# Designing a minibinder for holo-[acyl-carrier-protein] synthase

The target is holo-[acyl-carrier-protein] synthase from Actinomycetes, an enzyme that attaches a phosphopantetheine arm to acyl carrier protein. The site is mostly a surface of β-strands, bordered by loops and a helix. Our 71-residue binder meets it with helices 1 and 3.

Target sequence: MLGIDFISVRRIERLCGREWYRRFWFTDAELERLRAMPDPGESCAAAVAMKEAVMKASGRGFRQGVRPTMVTLDWSTSGSPRASLGGRRFAITATHSDGYALAAALDLGGAR

Starting binder: QKSLAESPNKNIDKFYKSAKKSFGVELDSDSVKKLKKAVEKIIKENPDPEEALEAIAKLILEYFEKALEKQ

Computed backbone of the complex, before any changes:
Amino acid sequence: MLGIDFISVRRIERLCGREWYRRFWFTDAELERLRAMPDPGESCAAAVAMKEAVMKASGRGFRQGVRPTMVTLDWSTSGSPRASLGGRRFAITATHSDGYALAAALDLGGAR
Amino acid sequence: QKSLAESPNKNIDKFYKSAKKSFGVELDSDSVKKLKKAVEKIIKENPDPEEALEAIAKLILEYFEKALEKQ
Repeated sequence: MLGIDFISVRRIERLCGREWYRRFWFTDAELERLRAMPDPGESCAAAVAMKEAVMKASGRGFRQGVRPTMVTLDWSTSGSPRASLGGRRFAITATHSDGYALAAALDLGGAR
Repeated sequence: QKSLAESPNKNIDKFYKSAKKSFGVELDSDSVKKLKKAVEKIIKENPDPEEALEAIAKLILEYFEKALEKQ
């Protein structure tokens, strides 16, 4: 199943400046990773969009009891990034240009 | 300048490359042209930026789901 999210980077980056928003969306490990990136604000916005895309791809969101921290992001250094939700793995990607981010998640199936 | 009007199509171009690399899915050039034209129409018809972005996301999903079915 494929999920797509398209967001304003500036709006989400502004929210990511608030601690309650960061704590709602990300684990401490994810926040440490984001702070180390060249543009932490854009990276935070892209990460929010990727988590939303995973929830859409799974068909489970906030109303189904999913909290954003249940979606874990794994940014590999050389390969395709991955995400997990409820024992399912997803290929994820995000691109950004001119203040917008487009994120996608594809369910990789139950193999492994 | 209204970044919403031009930026979604620029972002879509970058997304095509990322989707091919990450998911192994690609749109043909005619589909890309049709998608971009439809995105411009959505922007004109939806003055609320949030609603326009949501509609564009649904449209992109439709195009890529069709491409995945063909592979």

All structures and binding outcomes here come from computation, not measurement. Each candidate adds mutations to the baseline, the best binder so far, and is compared with it.

## Helix 1 and the salt bridge

Binder Ser7 hydrogen-bonds to the target's Asp98 backbone and rests on its Tyr100, while binder Ile12 grazes target Leu102. In the model, do S7H and I12Y tighten or loosen the complex?

They loosen it greatly, leaving no reliable binding arrangement. The two new rings may be too bulky, and the baseline stays.

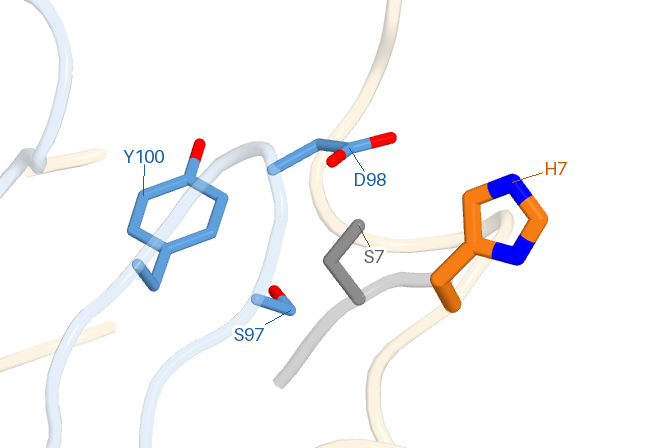
S7H near target Ser97, Asp98 and Tyr100, with the old side chain gray, the new one orange and target residues blue. Throughout, dashed lines are the polar contacts of just the one model drawn; the text counts only contacts that most of the models share.

Binder Asn11 touches the target's Phe6, His96 and Ser97 and hydrogen-bonds to its Thr95 and Tyr100 backbone. Binder Phe15 lies on target Leu102 and Ala104. Would N11V with F15Y make the binder better?

Probably not; it looks far worse, and the model cannot place it with confidence. Branched valine may fit the helix poorly, or tyrosine's hydroxyl may be unwelcome among nonpolar neighbours.

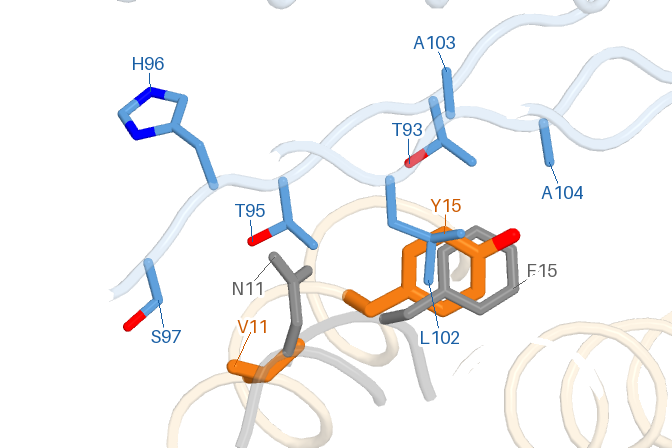
N11V and F15Y near target Thr95, His96, Ser97, Leu102 and Ala104.

Binder Ser18 hydrogen-bonds to target Thr93, and binder Glu50 forms a salt bridge with target Arg11. Do S18N and E50T weaken or strengthen the predicted association?

They weaken it sharply, and no dependable complex emerges. Uncharged threonine cannot keep the bridge, though S18N could also be responsible.

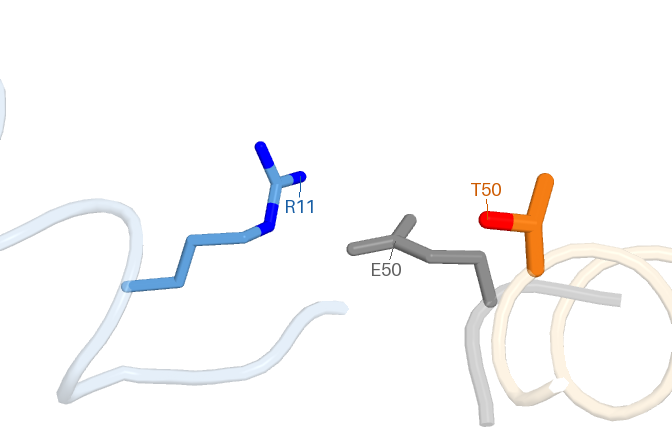
E50T beside target Arg11, with the variant laid onto the earlier design's pose.

## Around the target's Leu2 and Thr95

Binder Phe23 covers the target's Leu2, Ala91 to Thr93 and Ala104 to Leu106. Binder Leu61 touches target Leu2 and Ile4. With F23L and L61H, would predicted binding suffer?

Yes, it would. His61 keeps its neighbours and adds a hydrogen bond to the target's Leu2 backbone, but Leu23 reaches only target Ala91, Thr93 and Leu106. Binder Lys14 also loses its bond to the target's His96 backbone. These losses may outweigh the gain, and the starting design remains the baseline.

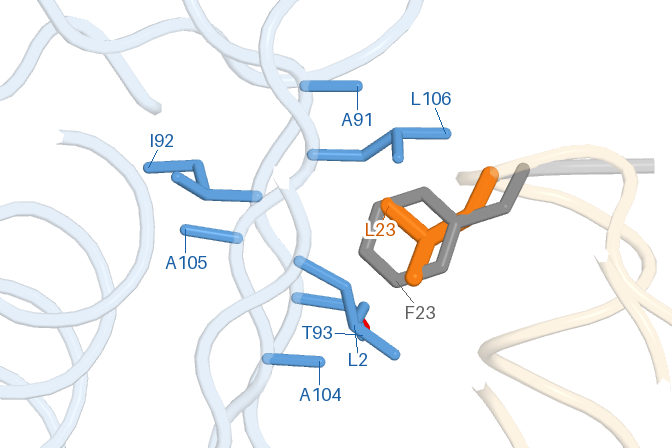
F23L near target Leu2, Ala91 to Thr93 and Ala104 to Leu106.

Binder Asn11 still bonds to target Thr95 and Tyr100, and binder Leu61 still touches target Leu2 and Ile4. Is the interaction likely to be reinforced by N11A and L61H?

Yes, the predicted gain is large, and this candidate becomes the baseline. Ala11 keeps just a backbone hydrogen bond to target Thr95, His61 bonds to the target's Leu2 backbone, and binder Pro8 reaches target Tyr100. Small, helix-friendly alanine may let helix 1 settle better, although neither mutation is tested alone.

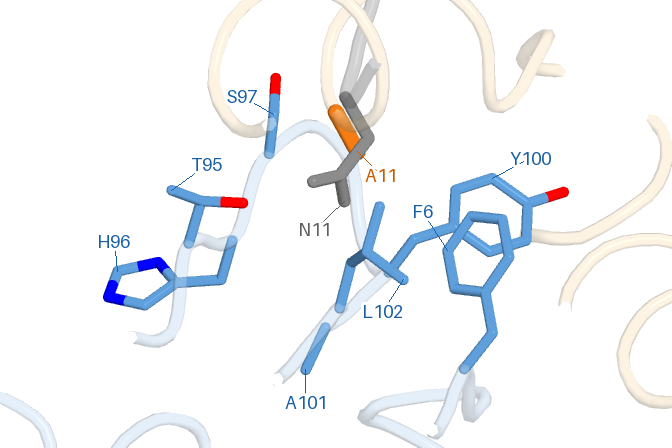
N11A near target Phe6, Thr95, His96, Ser97 and Tyr100.

## The nonpolar centre and its borders

Binder Phe15 now sits on the target's Ile4, Leu102 and Ala104, and binder Glu50 pairs with target Arg11. Do F15V and E50A tighten or loosen the modelled complex?

They loosen it so much that no trustworthy arrangement remains. Either the lost ring or the lost charge could explain this.

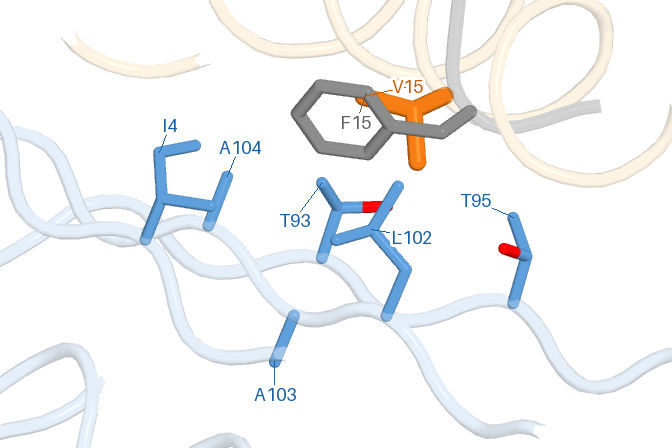
F15V near target Ile4, Leu102 and Ala104.

Binder Ile12 contacts target Phe6, while binder Ala57 just brushes target Ile4 and Phe6. Would I12F with A57W improve the binder?

Probably not; it looks far worse, and its placement is uncertain. A light contact need not mean there is room for a large ring.

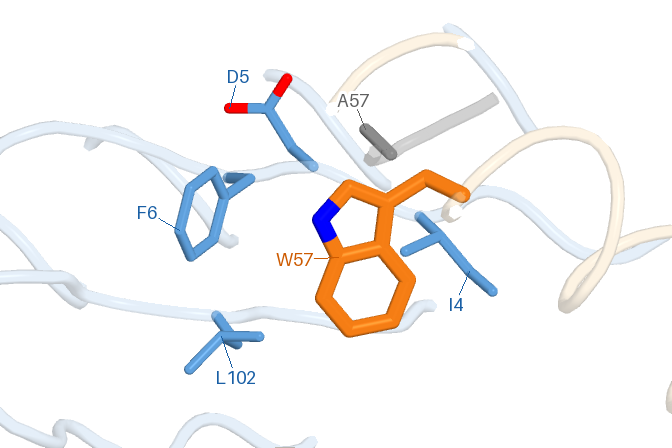
A57W near target Ile4, Asp5, Phe6 and Leu102.

Next to that same Ala57, binder Ile56 leans on target Phe6. Do I56V and A57G weaken or strengthen the computed association?

They weaken it. Both positions keep their neighbours, but binder Ile12 leaves target Phe6 and binder Ala11 loses its hydrogen bond. Smaller side chains may pack less snugly, and glycine tends to destabilize helices.

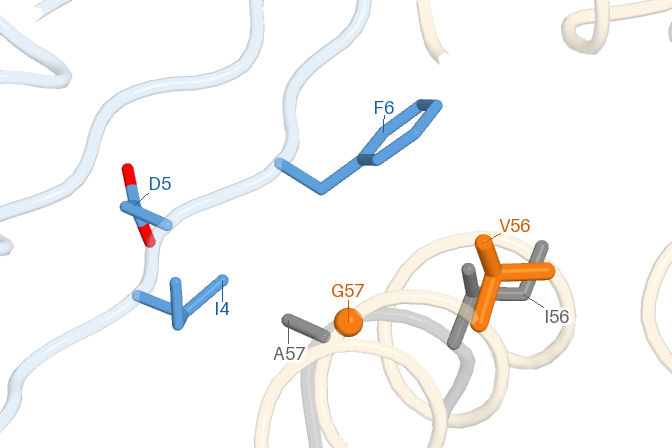
I56V and A57G near target Ile4, Asp5 and Phe6.

Binder Glu50 rests against target Arg11 as well as pairing with its charge, and binder Leu68 touches target Leu2 and Leu106. With E50D and L68I, would predicted binding suffer?

Yes. Asp50 keeps the salt bridge but not the packing, and Ile68 misses target Leu106, so reach and shape seem to matter. The baseline is unchanged.

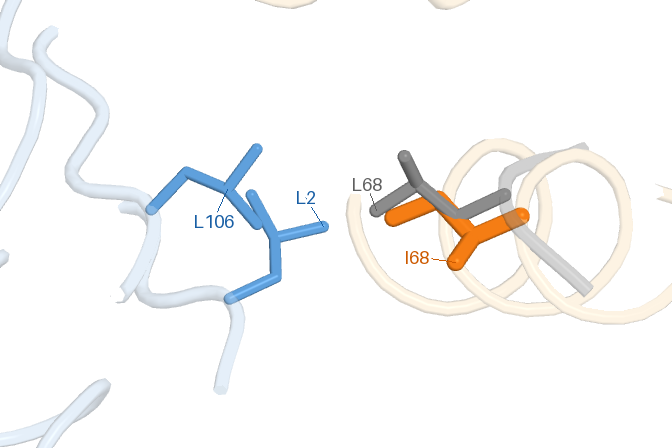
L68I near target Leu2 and Leu106.

## Along the target's Thr93 to Tyr100

Binder Ser7 now only skims target Tyr100, and binder Phe23 covers the target's Ala91 to Thr93 and Ala104 to Leu106. Are S7A and F23L likely to reinforce the interaction?

Yes, the prediction improves, and both mutations join the baseline. Ala7 rests on target Tyr100, and binder Glu6 no longer sits near the like charge of target Asp98, which may help. Leu23 touches target Ala91 to Thr93 and Leu106. F23L appeared earlier in a losing pair, so its effect may depend on its company.

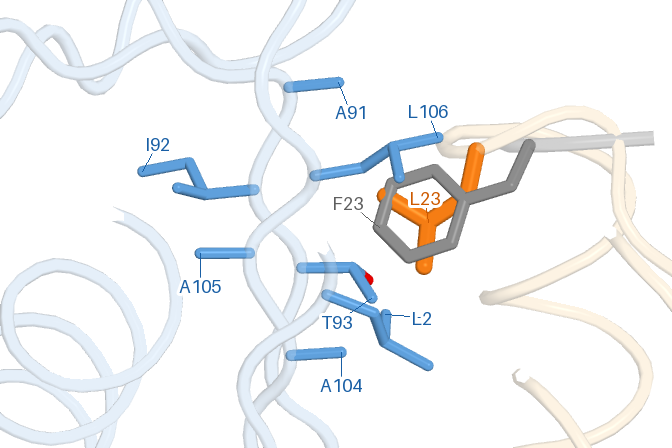
F23L near target Ala91 to Thr93 and Ala104 to Leu106.

Binder Lys14 lies against target Ser97, and binder Glu50 still bridges to target Arg11. In the model, do K14E and E50Y tighten or loosen the complex?

They loosen it markedly. Glu14 shifts to target Thr95, and Tyr50 touches target Arg11 without a salt bridge. Contact alone may not replace charge pairing, and Glu14 adds negative charge in the region of target Asp98.

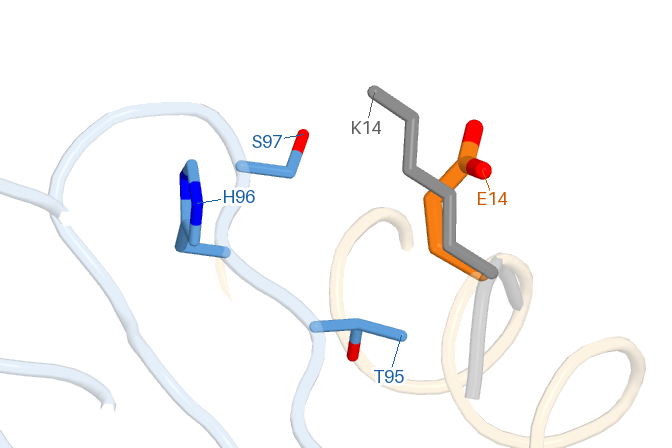
K14E near target Thr95, His96 and Ser97.

## Helix 3 and the flanks

Binder Ile56 contacts target Phe6, while binder Glu65 hardly reaches target Leu2. Would I56D with E65K make the binder better?

Probably not; it looks far worse. Asp56 all but loses target Phe6, and Lys65 remains marginal. A charge facing that nonpolar ring is the likelier culprit.

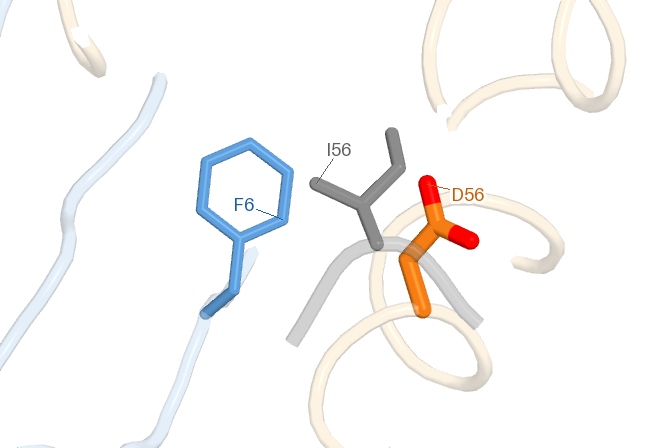
I56D beside target Phe6.

Binder Ile56 and Ala57 both face target Phe6, the alanine only lightly. Do I56Y and A57L weaken or strengthen the predicted association?

They weaken it greatly. Leu57 gains firm contact with target Ile4, Phe6 and Leu102, but Tyr56 leaves Phe6, and binder Ala7 and Pro8 lose target Tyr100. The added bulk may push helix 1 aside.

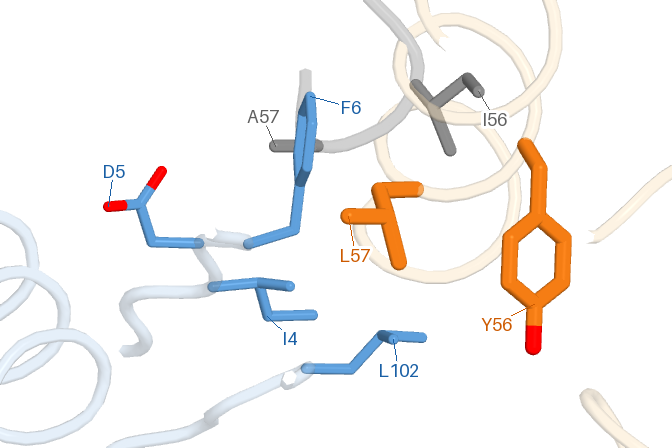
I56Y and A57L near target Ile4, Asp5, Phe6 and Leu102.

Binder Ser22 touches target Thr93, and binder Pro49 has no lasting target contact. With S22N and P49E, would predicted binding suffer?

No, it would actually improve, and this candidate becomes the baseline. Asn22 hydrogen-bonds to target Thr93 and reaches target Pro81, while Glu49 only grazes target Ser8 and Tyr100. The longer polar side chain at position 22 is a plausible cause, though P49E may contribute.

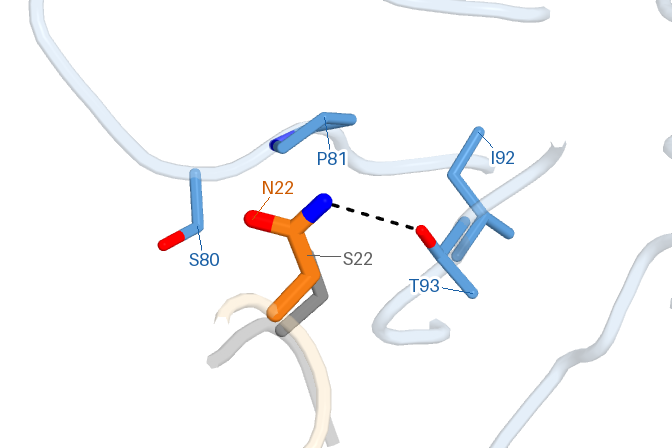
S22N near target Ser80, Pro81, Ile92 and Thr93.

Binder Pro8 rests on target Tyr100, and binder Leu53 nestles among the target's Phe6, Ile7, Ser8 and Tyr100. Are P8L and L53K likely to reinforce the interaction?

No, they likely undermine it. Leu8 and Lys53 each touch only target Phe6, suggesting a poorer fit around target Tyr100.

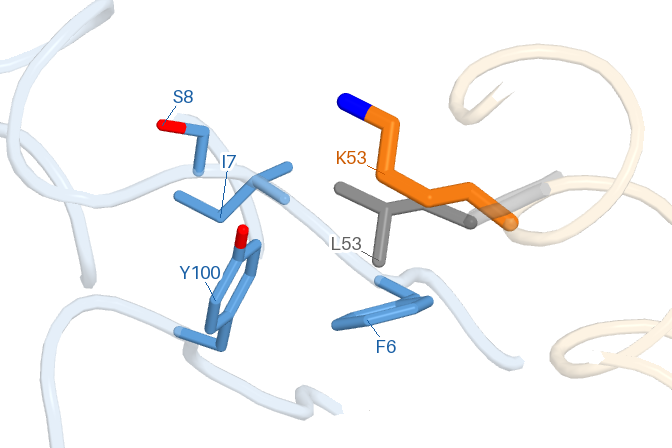
L53K near target Phe6, Ile7, Ser8 and Tyr100.

Binder Leu53 occupies that same niche, and binder Leu68 touches target Leu2 and Leu106. Do L53K and L68K tighten or loosen the modelled complex?

They loosen it, so the baseline stays. Lys53 again misses target Tyr100 and now approaches the like charge of target Arg11, while Lys68 loses target Leu2. Both spots appear to prefer nonpolar side chains.

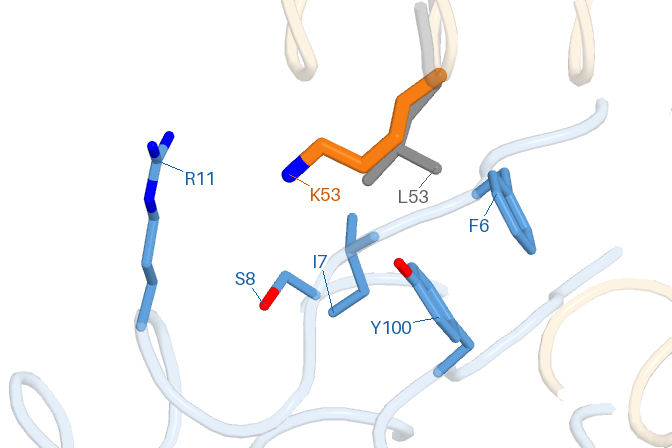
L53K near target Phe6, Ile7, Ser8, Arg11 and Tyr100.

## What the target wants

The best design carries S7A, N11A, S22N, F23L, P49E and L61H. It is predicted to bind far better than the start, with a confidently modelled interface.

Final binder: QKSLAEAPNKAIDKFYKSAKKNLGVELDSDSVKKLKKAVEKIIKENPDEEEALEAIAKLIHEYFEKALEKQ

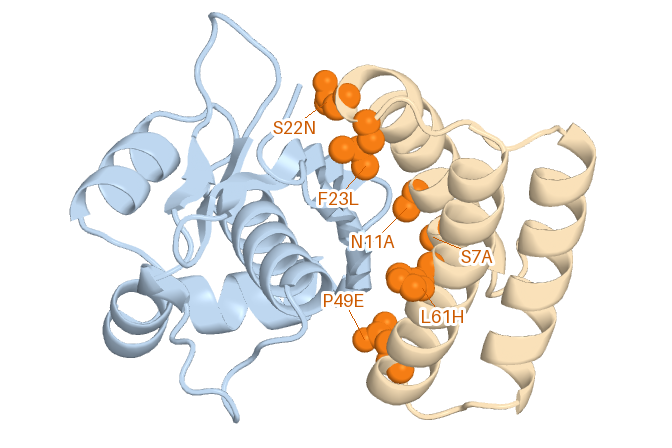
The final complex, with the target pale blue, the binder pale orange and side chains that differ from the start as orange spheres.

Because every mutation came in a pair, these preferences are inferences. The predictions favor a snug nonpolar centre: binder Phe15 over target Leu102 and Ala104, and binder Ile12, Leu53, Ile56 and Ile60 around target Phe6. They favor alanine at binder positions 7, 11 and 57, and leucine at 23 and 68 to cover the flank near target Ala91 and Leu106.

Around this centre, they favor polar partners that reach: binder Glu50 to target Arg11, binder Ser18 and Asn22 to target Thr93, and binder Lys14 and His61 to the target's backbone at His96 and Leu2. They disfavor large rings at binder positions 7, 12, 56 and 57, charges at 53, 56 and 68, and losing the Phe15 ring or the Glu50 charge.